Client: The target is a DUF3783 domain-containing protein from Coriobacteriales, with this sequence: MPCAVLWGLPSDGEKGASVRAILHDMGVVTRTVTPEHLGDTAGACARLAGFRPAPMPYTGPSPECEEFVLLCGLSDAQVDEYLEKSREAGCVVPHKALLTKINRTWPLNLLMKAVVEEHERLN

The starting binder is a nanobody, numbered sequentially rather than by an antibody scheme: QVQLQESGGGLVQAGGSLRLSCAASGNISNIYSMGWYRQAPGKEREFVASILRSGSTIYADSVKGRFTISRDNAKNTVYLQMNSLKPEDTAVYYCAVGLKGDRRSFGSKDYWGQGTQVTVSS

A model of the two together, with the target as the first chain:
């Protein structure tokens, strides 16, 4: 089932609500990550079978990115649709990733760090 | 494409050590992570360790303090030093590399090695 893991995009904020509206209209379930769960694996945040939350709350540094979107189980066409609709609606989230067999095993905070580093290197 | 060459597996007694190596070649400029996964018979493939372009390291709890991941950027090679080996560490160990995606789908593209057998006897 396709889902999106969201950080820094509260549902009661204009941008967070816009991102969710686009995703929900596409049949994508949204999941909000809170600071204590930033140490869970990306797979656990996406609630993949066999992935469990970390036993202890996250106590590390806040992510450098203020907003983050992790897209899970979307087809290439669905990813393209999300990107286009978010641009048209003015709610682009620059730090975003697709869930893979490698990165689903990483703590979410470290996946975010990797995305920030690659985004800066490309821009 | 990326080619991965693993080496260093073998048979070792419990409490012993092994060092795994994985050399990456081909289109390697886009590698943002290198790491190790393992699969024991009848079990799913599980994460062992990764090292990011920044030098940050990530370890599974079951190996923390016993295993050390490192890389030689000049050789595009990742190493896994495995100390205090236990029978539970017996598995096929796979090298894995993540490449950056294109601009439309930020994230990683994965490449996997063929695996190397590590057997730890009692």

Consultant: Every structure and binding effect we discuss is a computational prediction, not a measurement.

Client: Which way does affinity for the target move with Phe106Tyr in the binder?

Consultant: Downward, by prediction. This CDR3 residue keeps its backbone hydrogen bond with target Leu98, and the tyrosine adds packing against target Ala97. The contacts don't explain the loss, though the new hydroxyl may be costly to bury.

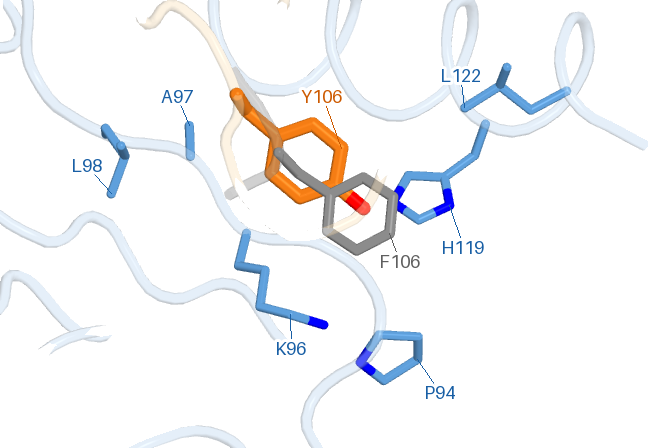
Phe106Tyr, with the old side chain gray, the new one orange and target residues blue, including Lys96, Ala97 and Leu98. Each close-up shows one of several predicted models, with close polar atoms joined by dashes; the text follows the consensus of the predictions, so the two can differ.

Client: Do Arg53Ser and Arg103Ile together make a weaker binder?

Consultant: Yes, a far weaker one is predicted. In CDR2, Arg53 forms a salt bridge with target Glu118 and lies against target Arg121, while Arg103 in CDR3 has no stable partner. The variant cannot be placed reliably on the target. Losing the bridge is a plausible cause, but this round cannot separate the replacements.

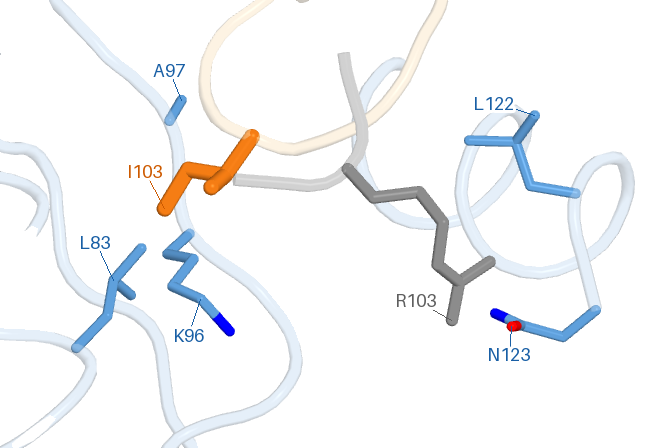
Arg103Ile, overlaid on the earlier pose, near target Leu83, Lys96 and Leu122.

Client: Where does Leu52Arg with Ser108Lys stand relative to the working design?

Consultant: Far behind in predicted binding. Leu52 in CDR2 rests on target Trp106, and Ser108 in CDR3 only grazes target Thr100. With both replaced, no dependable binding arrangement emerges. Putting a charge where leucine meets an aromatic ring could be harmful, though the lysine may contribute too.

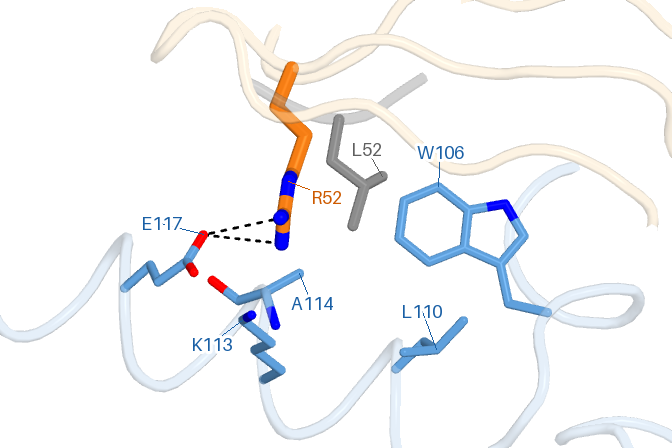
Leu52Arg beside target Trp106, Leu110, Lys113, Ala114 and Glu117.

Client: Would one expect Ser33Gly to bind less well than the working design?

Consultant: Yes, weaker binding is expected. Ser33 in CDR1 sits against target Trp106, which glycine hardly reaches. Removing even a small side chain probably loosens the fit, and glycine may also make the loop more flexible.

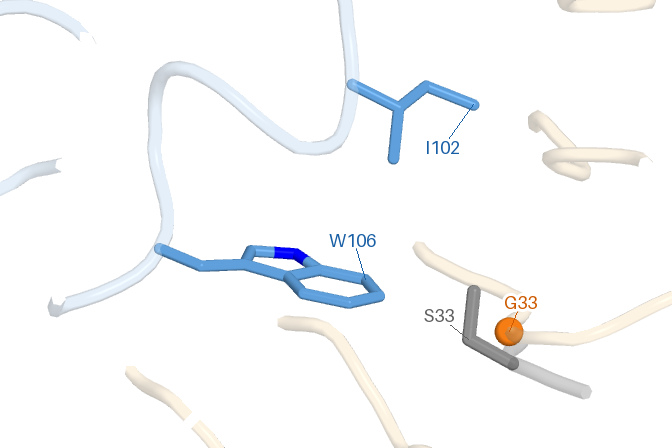
Ser33Gly with target Ile102 and Trp106.

Client: Which word fits binding with Arg104Phe: stronger or weaker?

Consultant: Weaker, as modelled. Arg104 in CDR3 skims target Val79, Asp80 and Leu83. Phenylalanine settles onto a largely hydrophobic target patch of Leu71, Val79, Leu83, Lys96, Ala97 and Leu98. However, binder Ser105 loses its packing on target Leu98, as does binder Trp112 on target Ile102. Those losses may outweigh the local gain.

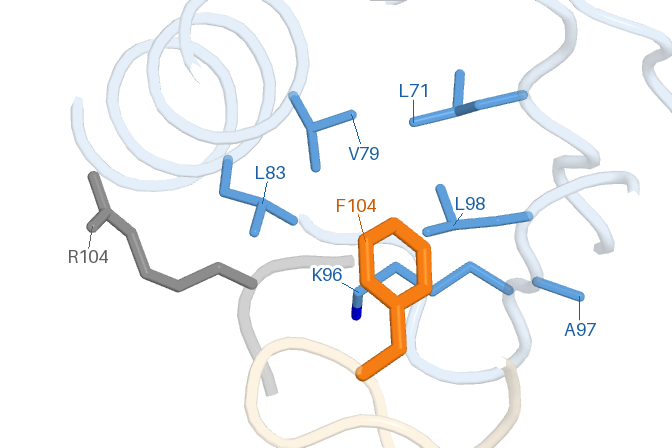
Arg104Phe, with the old binder overlaid on the new pose, near target Leu71, Val79, Leu83 and Leu98.

Client: Which way does affinity move with Arg53Ser alone?

Consultant: Sharply downward, in the prediction. Serine has neither the reach nor the charge to reproduce the salt bridge with target Glu118, and again no trustworthy pose appears. This replacement is therefore enough to cause a loss like that of the second round.

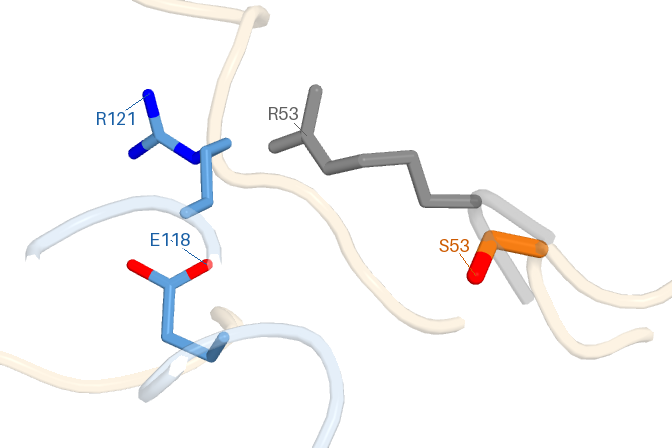
Arg53Ser with target Glu118 and Arg121.

Client: Does Ser108Leu make this a weaker binder?

Consultant: Yes, it is computed to be weaker. Serine brushes target Thr100, and leucine makes only glancing contact with target Leu98, Thr100 and Asn103. Meanwhile, target Leu98 loses both its packing with binder Ser105 and its backbone hydrogen bond with binder Phe106. The extra bulk seems to disturb CDR3 for little return.

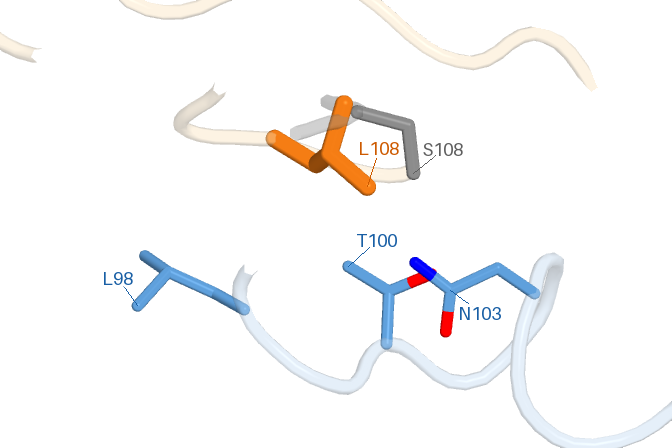
Ser108Leu near target Leu98, Thr100 and Asn103.

Client: Where does Gly101Val with Gly107Arg stand against the working design?

Consultant: Ahead in predicted binding, so both CDR3 replacements are carried forward. Gly107 scarcely meets target Leu98, whereas arginine forms salt bridges with target Asp76 and Asp80 and lies along Val79 and Leu98. The pose shifts, bringing binder Phe106 onto target Leu71, Val79 and Leu83, while binder Lys100 and Ser105 lose contacts.

Arginine suits a site where acids border hydrophobic residues, because it has a charged tip on a long aliphatic stem. It is the likelier contributor, since binder position 101 has no steady contact before or after, but valine could help shape the loop.

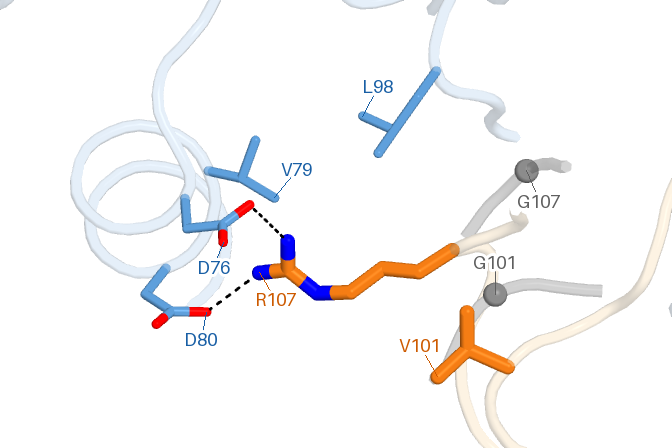
Gly107Arg and Gly101Val, with the old binder overlaid on the new pose, and target Asp76, Val79, Asp80 and Leu98.

Client: Would one anticipate poorer binding from Ser50Gln with Arg103His?

Consultant: Yes, poorer binding is predicted. Ser50 in CDR2 both touches and hydrogen-bonds to target Trp106, and glutamine keeps only the packing. Binder Arg103 now rests on target Leu122, which histidine hardly reaches. Binder Ile58 and Phe106 also lose contact with target Trp106 and Leu71, respectively. Either replacement could be responsible.

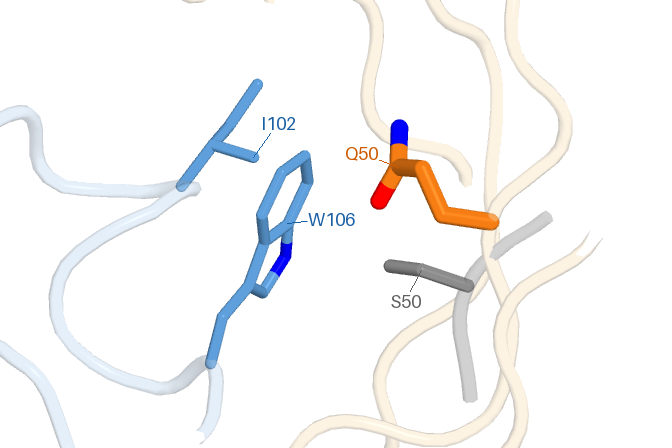
Ser50Gln beside target Ile102 and Trp106.

Client: Stronger or weaker with Asp102Ile?

Consultant: Much weaker, by prediction. Neither side chain at this CDR3 position engages the target steadily, although binder Phe106 loses its contact with target Leu71. That hardly explains so large a drop. The aspartate may support the loop's shape or be better suited to solvent.

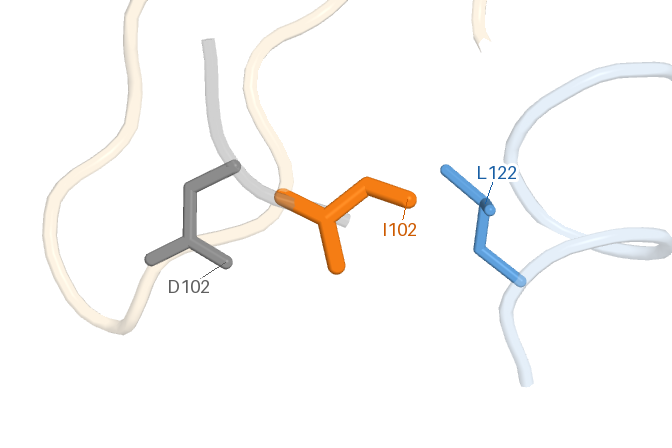
Asp102Ile with target Leu122.

Client: In which direction does Ile58Thr take affinity?

Consultant: Steeply downward, as computed. Ile58 in CDR2 lies against target Trp106 and Leu110. With threonine, the binder adopts a different pose, in which this residue merely grazes target Lys85 and Glu88. A smaller, more polar side chain apparently cannot hold that hydrophobic surface.

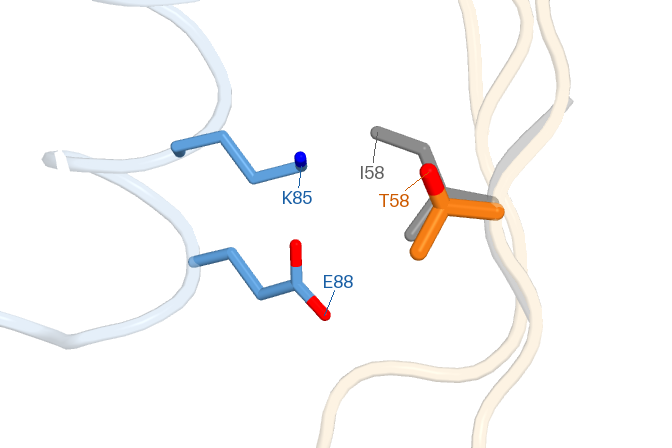
Ile58Thr, with the old binder overlaid on the new pose, near target Lys85 and Glu88.

Client: Does Gly98Glu weaken binding?

Consultant: No, predicted binding is stronger, and it joins the working design. Glycine at this CDR3 position has only marginal contact with target Ile102, while glutamate packs against it, plausibly through its methylene groups.

Nearby contacts rearrange too. Framework Tyr37 trades hydrogen bonds to the target's Ile102 backbone and Thr105 for one to Trp106, and gains packing on Ile102. Tyr32 in CDR1 leaves target Trp106 and hydrogen-bonds to the backbone of target Ala114. The gain may reflect this whole adjustment.

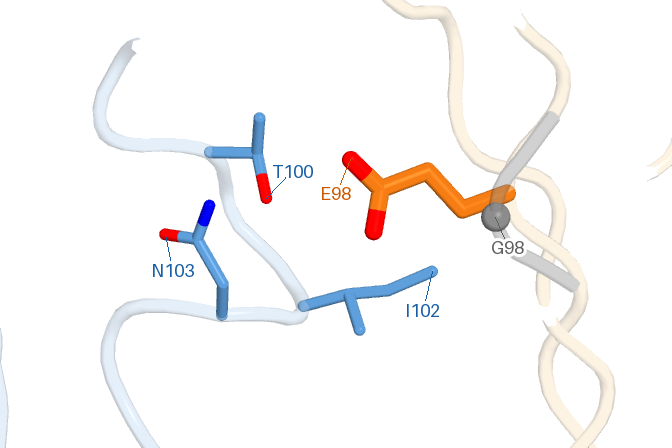
Gly98Glu with target Thr100, Ile102 and Asn103.

Client: Where does Arg103Ile alone stand relative to the working design?

Consultant: About level in predicted binding, so it is not adopted. Arginine now only brushes target Leu122, and isoleucine packs against it. The hydrophobic pairing looks suitable, but an added contact need not bring a net benefit.

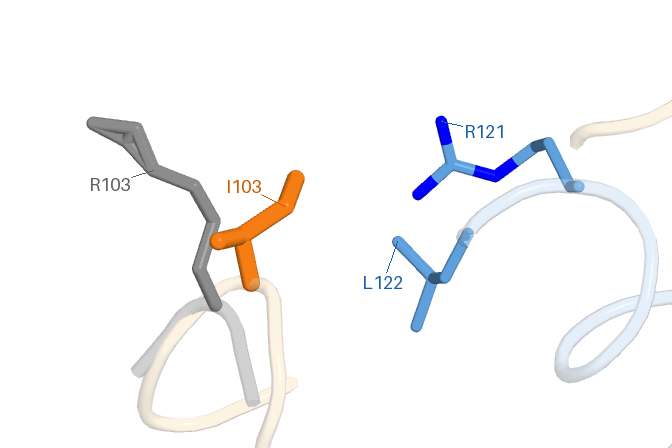
Arg103Ile beside target Arg121 and Leu122.

Client: Would one expect Lys100Ser to bind less well?

Consultant: No, better binding is expected, and the replacement is kept. Neither residue at this CDR3 position has a lasting target contact, so the effect appears indirect. In CDR2, Leu52 gains packing on target Glu118, Ser54 hydrogen-bonds to that glutamate, and Ile58 reaches target Ala114.

The binder gives up the Tyr32 bond to target Ala114, the Phe106 contact with target Val79 and the Arg53 salt bridge to target Glu118. That bridge thus seems dispensable once other residues engage the glutamate.

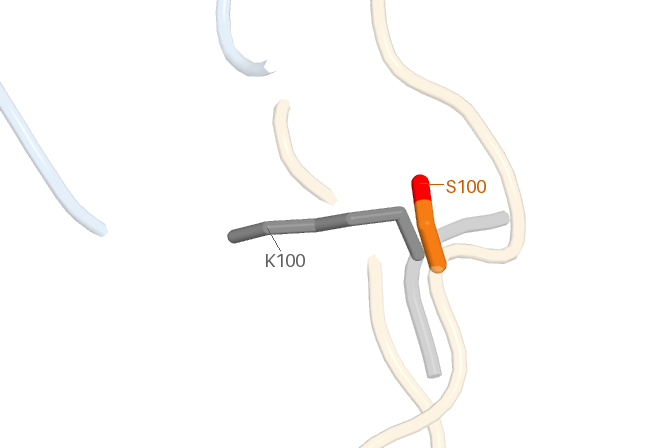
Lys100Ser, with no target residue close enough to be drawn.

Client: Is binding stronger or weaker with Arg107Phe?

Consultant: Far weaker, as modelled. Arginine's salt bridge with target Asp76 disappears, and phenylalanine occupies the same hydrophobic patch as in the Arg104Phe round. The pose shifts: binder Tyr32 and Ser33 regain target Trp106, but Tyr37 loses its hydrogen bond to it, and framework Phe47 comes off target Trp106 and Pro107. Both rounds suggest that another aromatic ring on this patch costs contacts elsewhere.

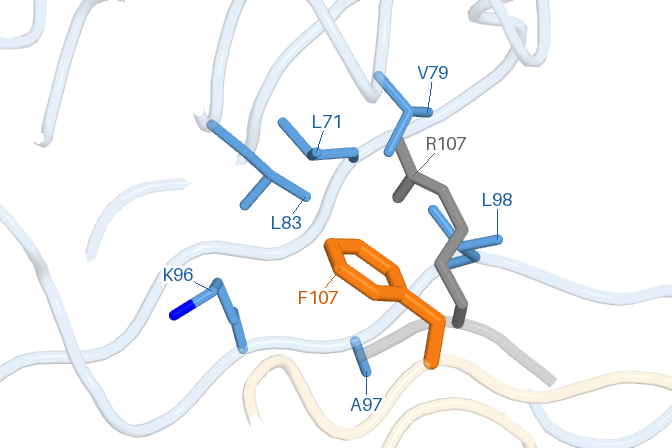
Arg107Phe, with the old binder overlaid on the new pose, near target Leu71, Val79, Leu83 and Leu98.

Client: Which way does affinity go with Ser56Gln?

Consultant: A long way down, by prediction. Ser56 in CDR2 hydrogen-bonds to target Glu117, whereas glutamine lies against target Leu110. The pose shifts, and target Trp106 again exchanges partners, gaining binder Tyr32, Ser33 and Leu52 but losing the Tyr37 hydrogen bond and Phe47 packing. Glutamine can donate hydrogen bonds too, so its length may be the problem.

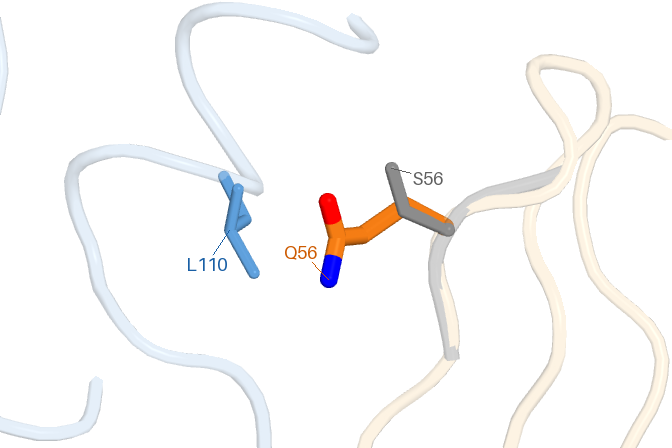
Ser56Gln, with the old binder overlaid on the new pose, near target Leu110.

Client: Do Ile58Phe and Tyr111His together make a weaker binder?

Consultant: Not weaker, just about equivalent in the prediction, so the working design stays. Phenylalanine covers the same target residues as isoleucine: Trp106, Leu110, Lys113 and Ala114. Tyr111 in CDR3 skims target Ile102, and histidine has no steady contact. Taken with Ile58Thr, this suggests that position 58 needs hydrophobic bulk more than one exact shape, though the paired replacements could offset each other.

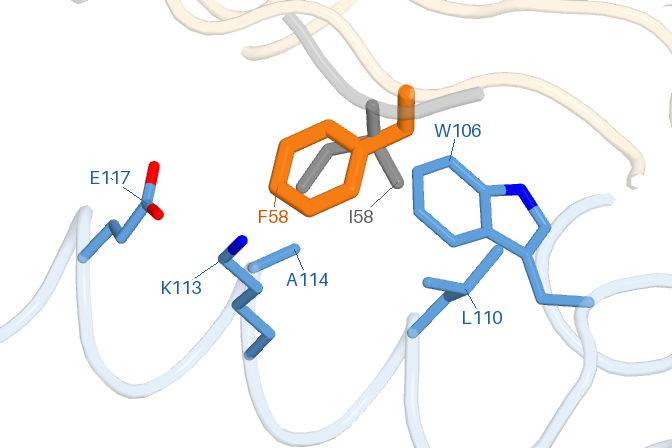
Ile58Phe with target Trp106, Leu110, Lys113 and Ala114.

Client: Which design is best overall?

Consultant: The one carrying Gly98Glu, Lys100Ser, Gly101Val and Gly107Arg. It is predicted to bind far better than the start, with a confidently modelled interface. Its sequence is: QVQLQESGGGLVQAGGSLRLSCAASGNISNIYSMGWYRQAPGKEREFVASILRSGSTIYADSVKGRFTISRDNAKNTVYLQMNSLKPEDTAVYYCAVELSVDRRSFRSKDYWGQGTQVTVSS

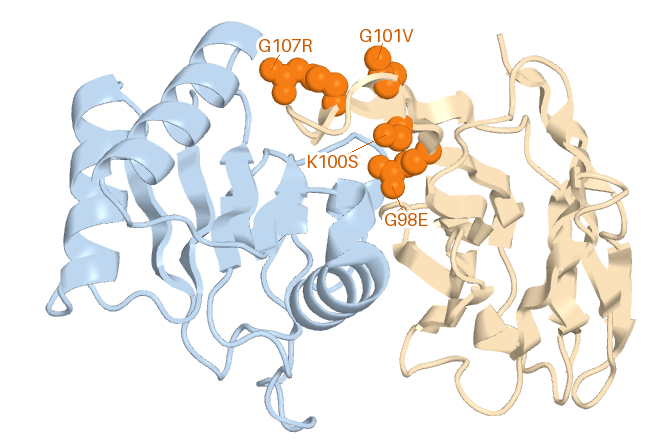
The whole final complex, with the target pale blue, the binder pale orange and the side chains that differ from the start as orange spheres.

Client: What does this target want from a binder?

Consultant: The predictions favor hydrophobic cover over target Trp106 and Leu110, supplied by binder Phe47 and a bulky nonpolar residue at 58. Target Ile102 is surrounded by binder Tyr37, Ala96, Glu98, Asp110 and Trp112, with Glu98 also hydrogen-bonding to target Thr100. In CDR2, they favor keeping Ser50 and Leu52, plus short hydrogen-bond donors at 54 and 56 facing target Glu118 and Glu117. In CDR3, they favor phenylalanine at 106 against target Leu83 and Leu98, arginine at 107 beside target Asp76, and serine over lysine at 100.

They argue against an extra phenylalanine at binder position 104 or 107, glutamine at 56, leucine at 108, threonine at 58 and glycine at 33. Binder Arg53 and Asp102 also call for caution: neither has a steady contact in the final model, yet the replacements tried at each bring large predicted losses in earlier designs.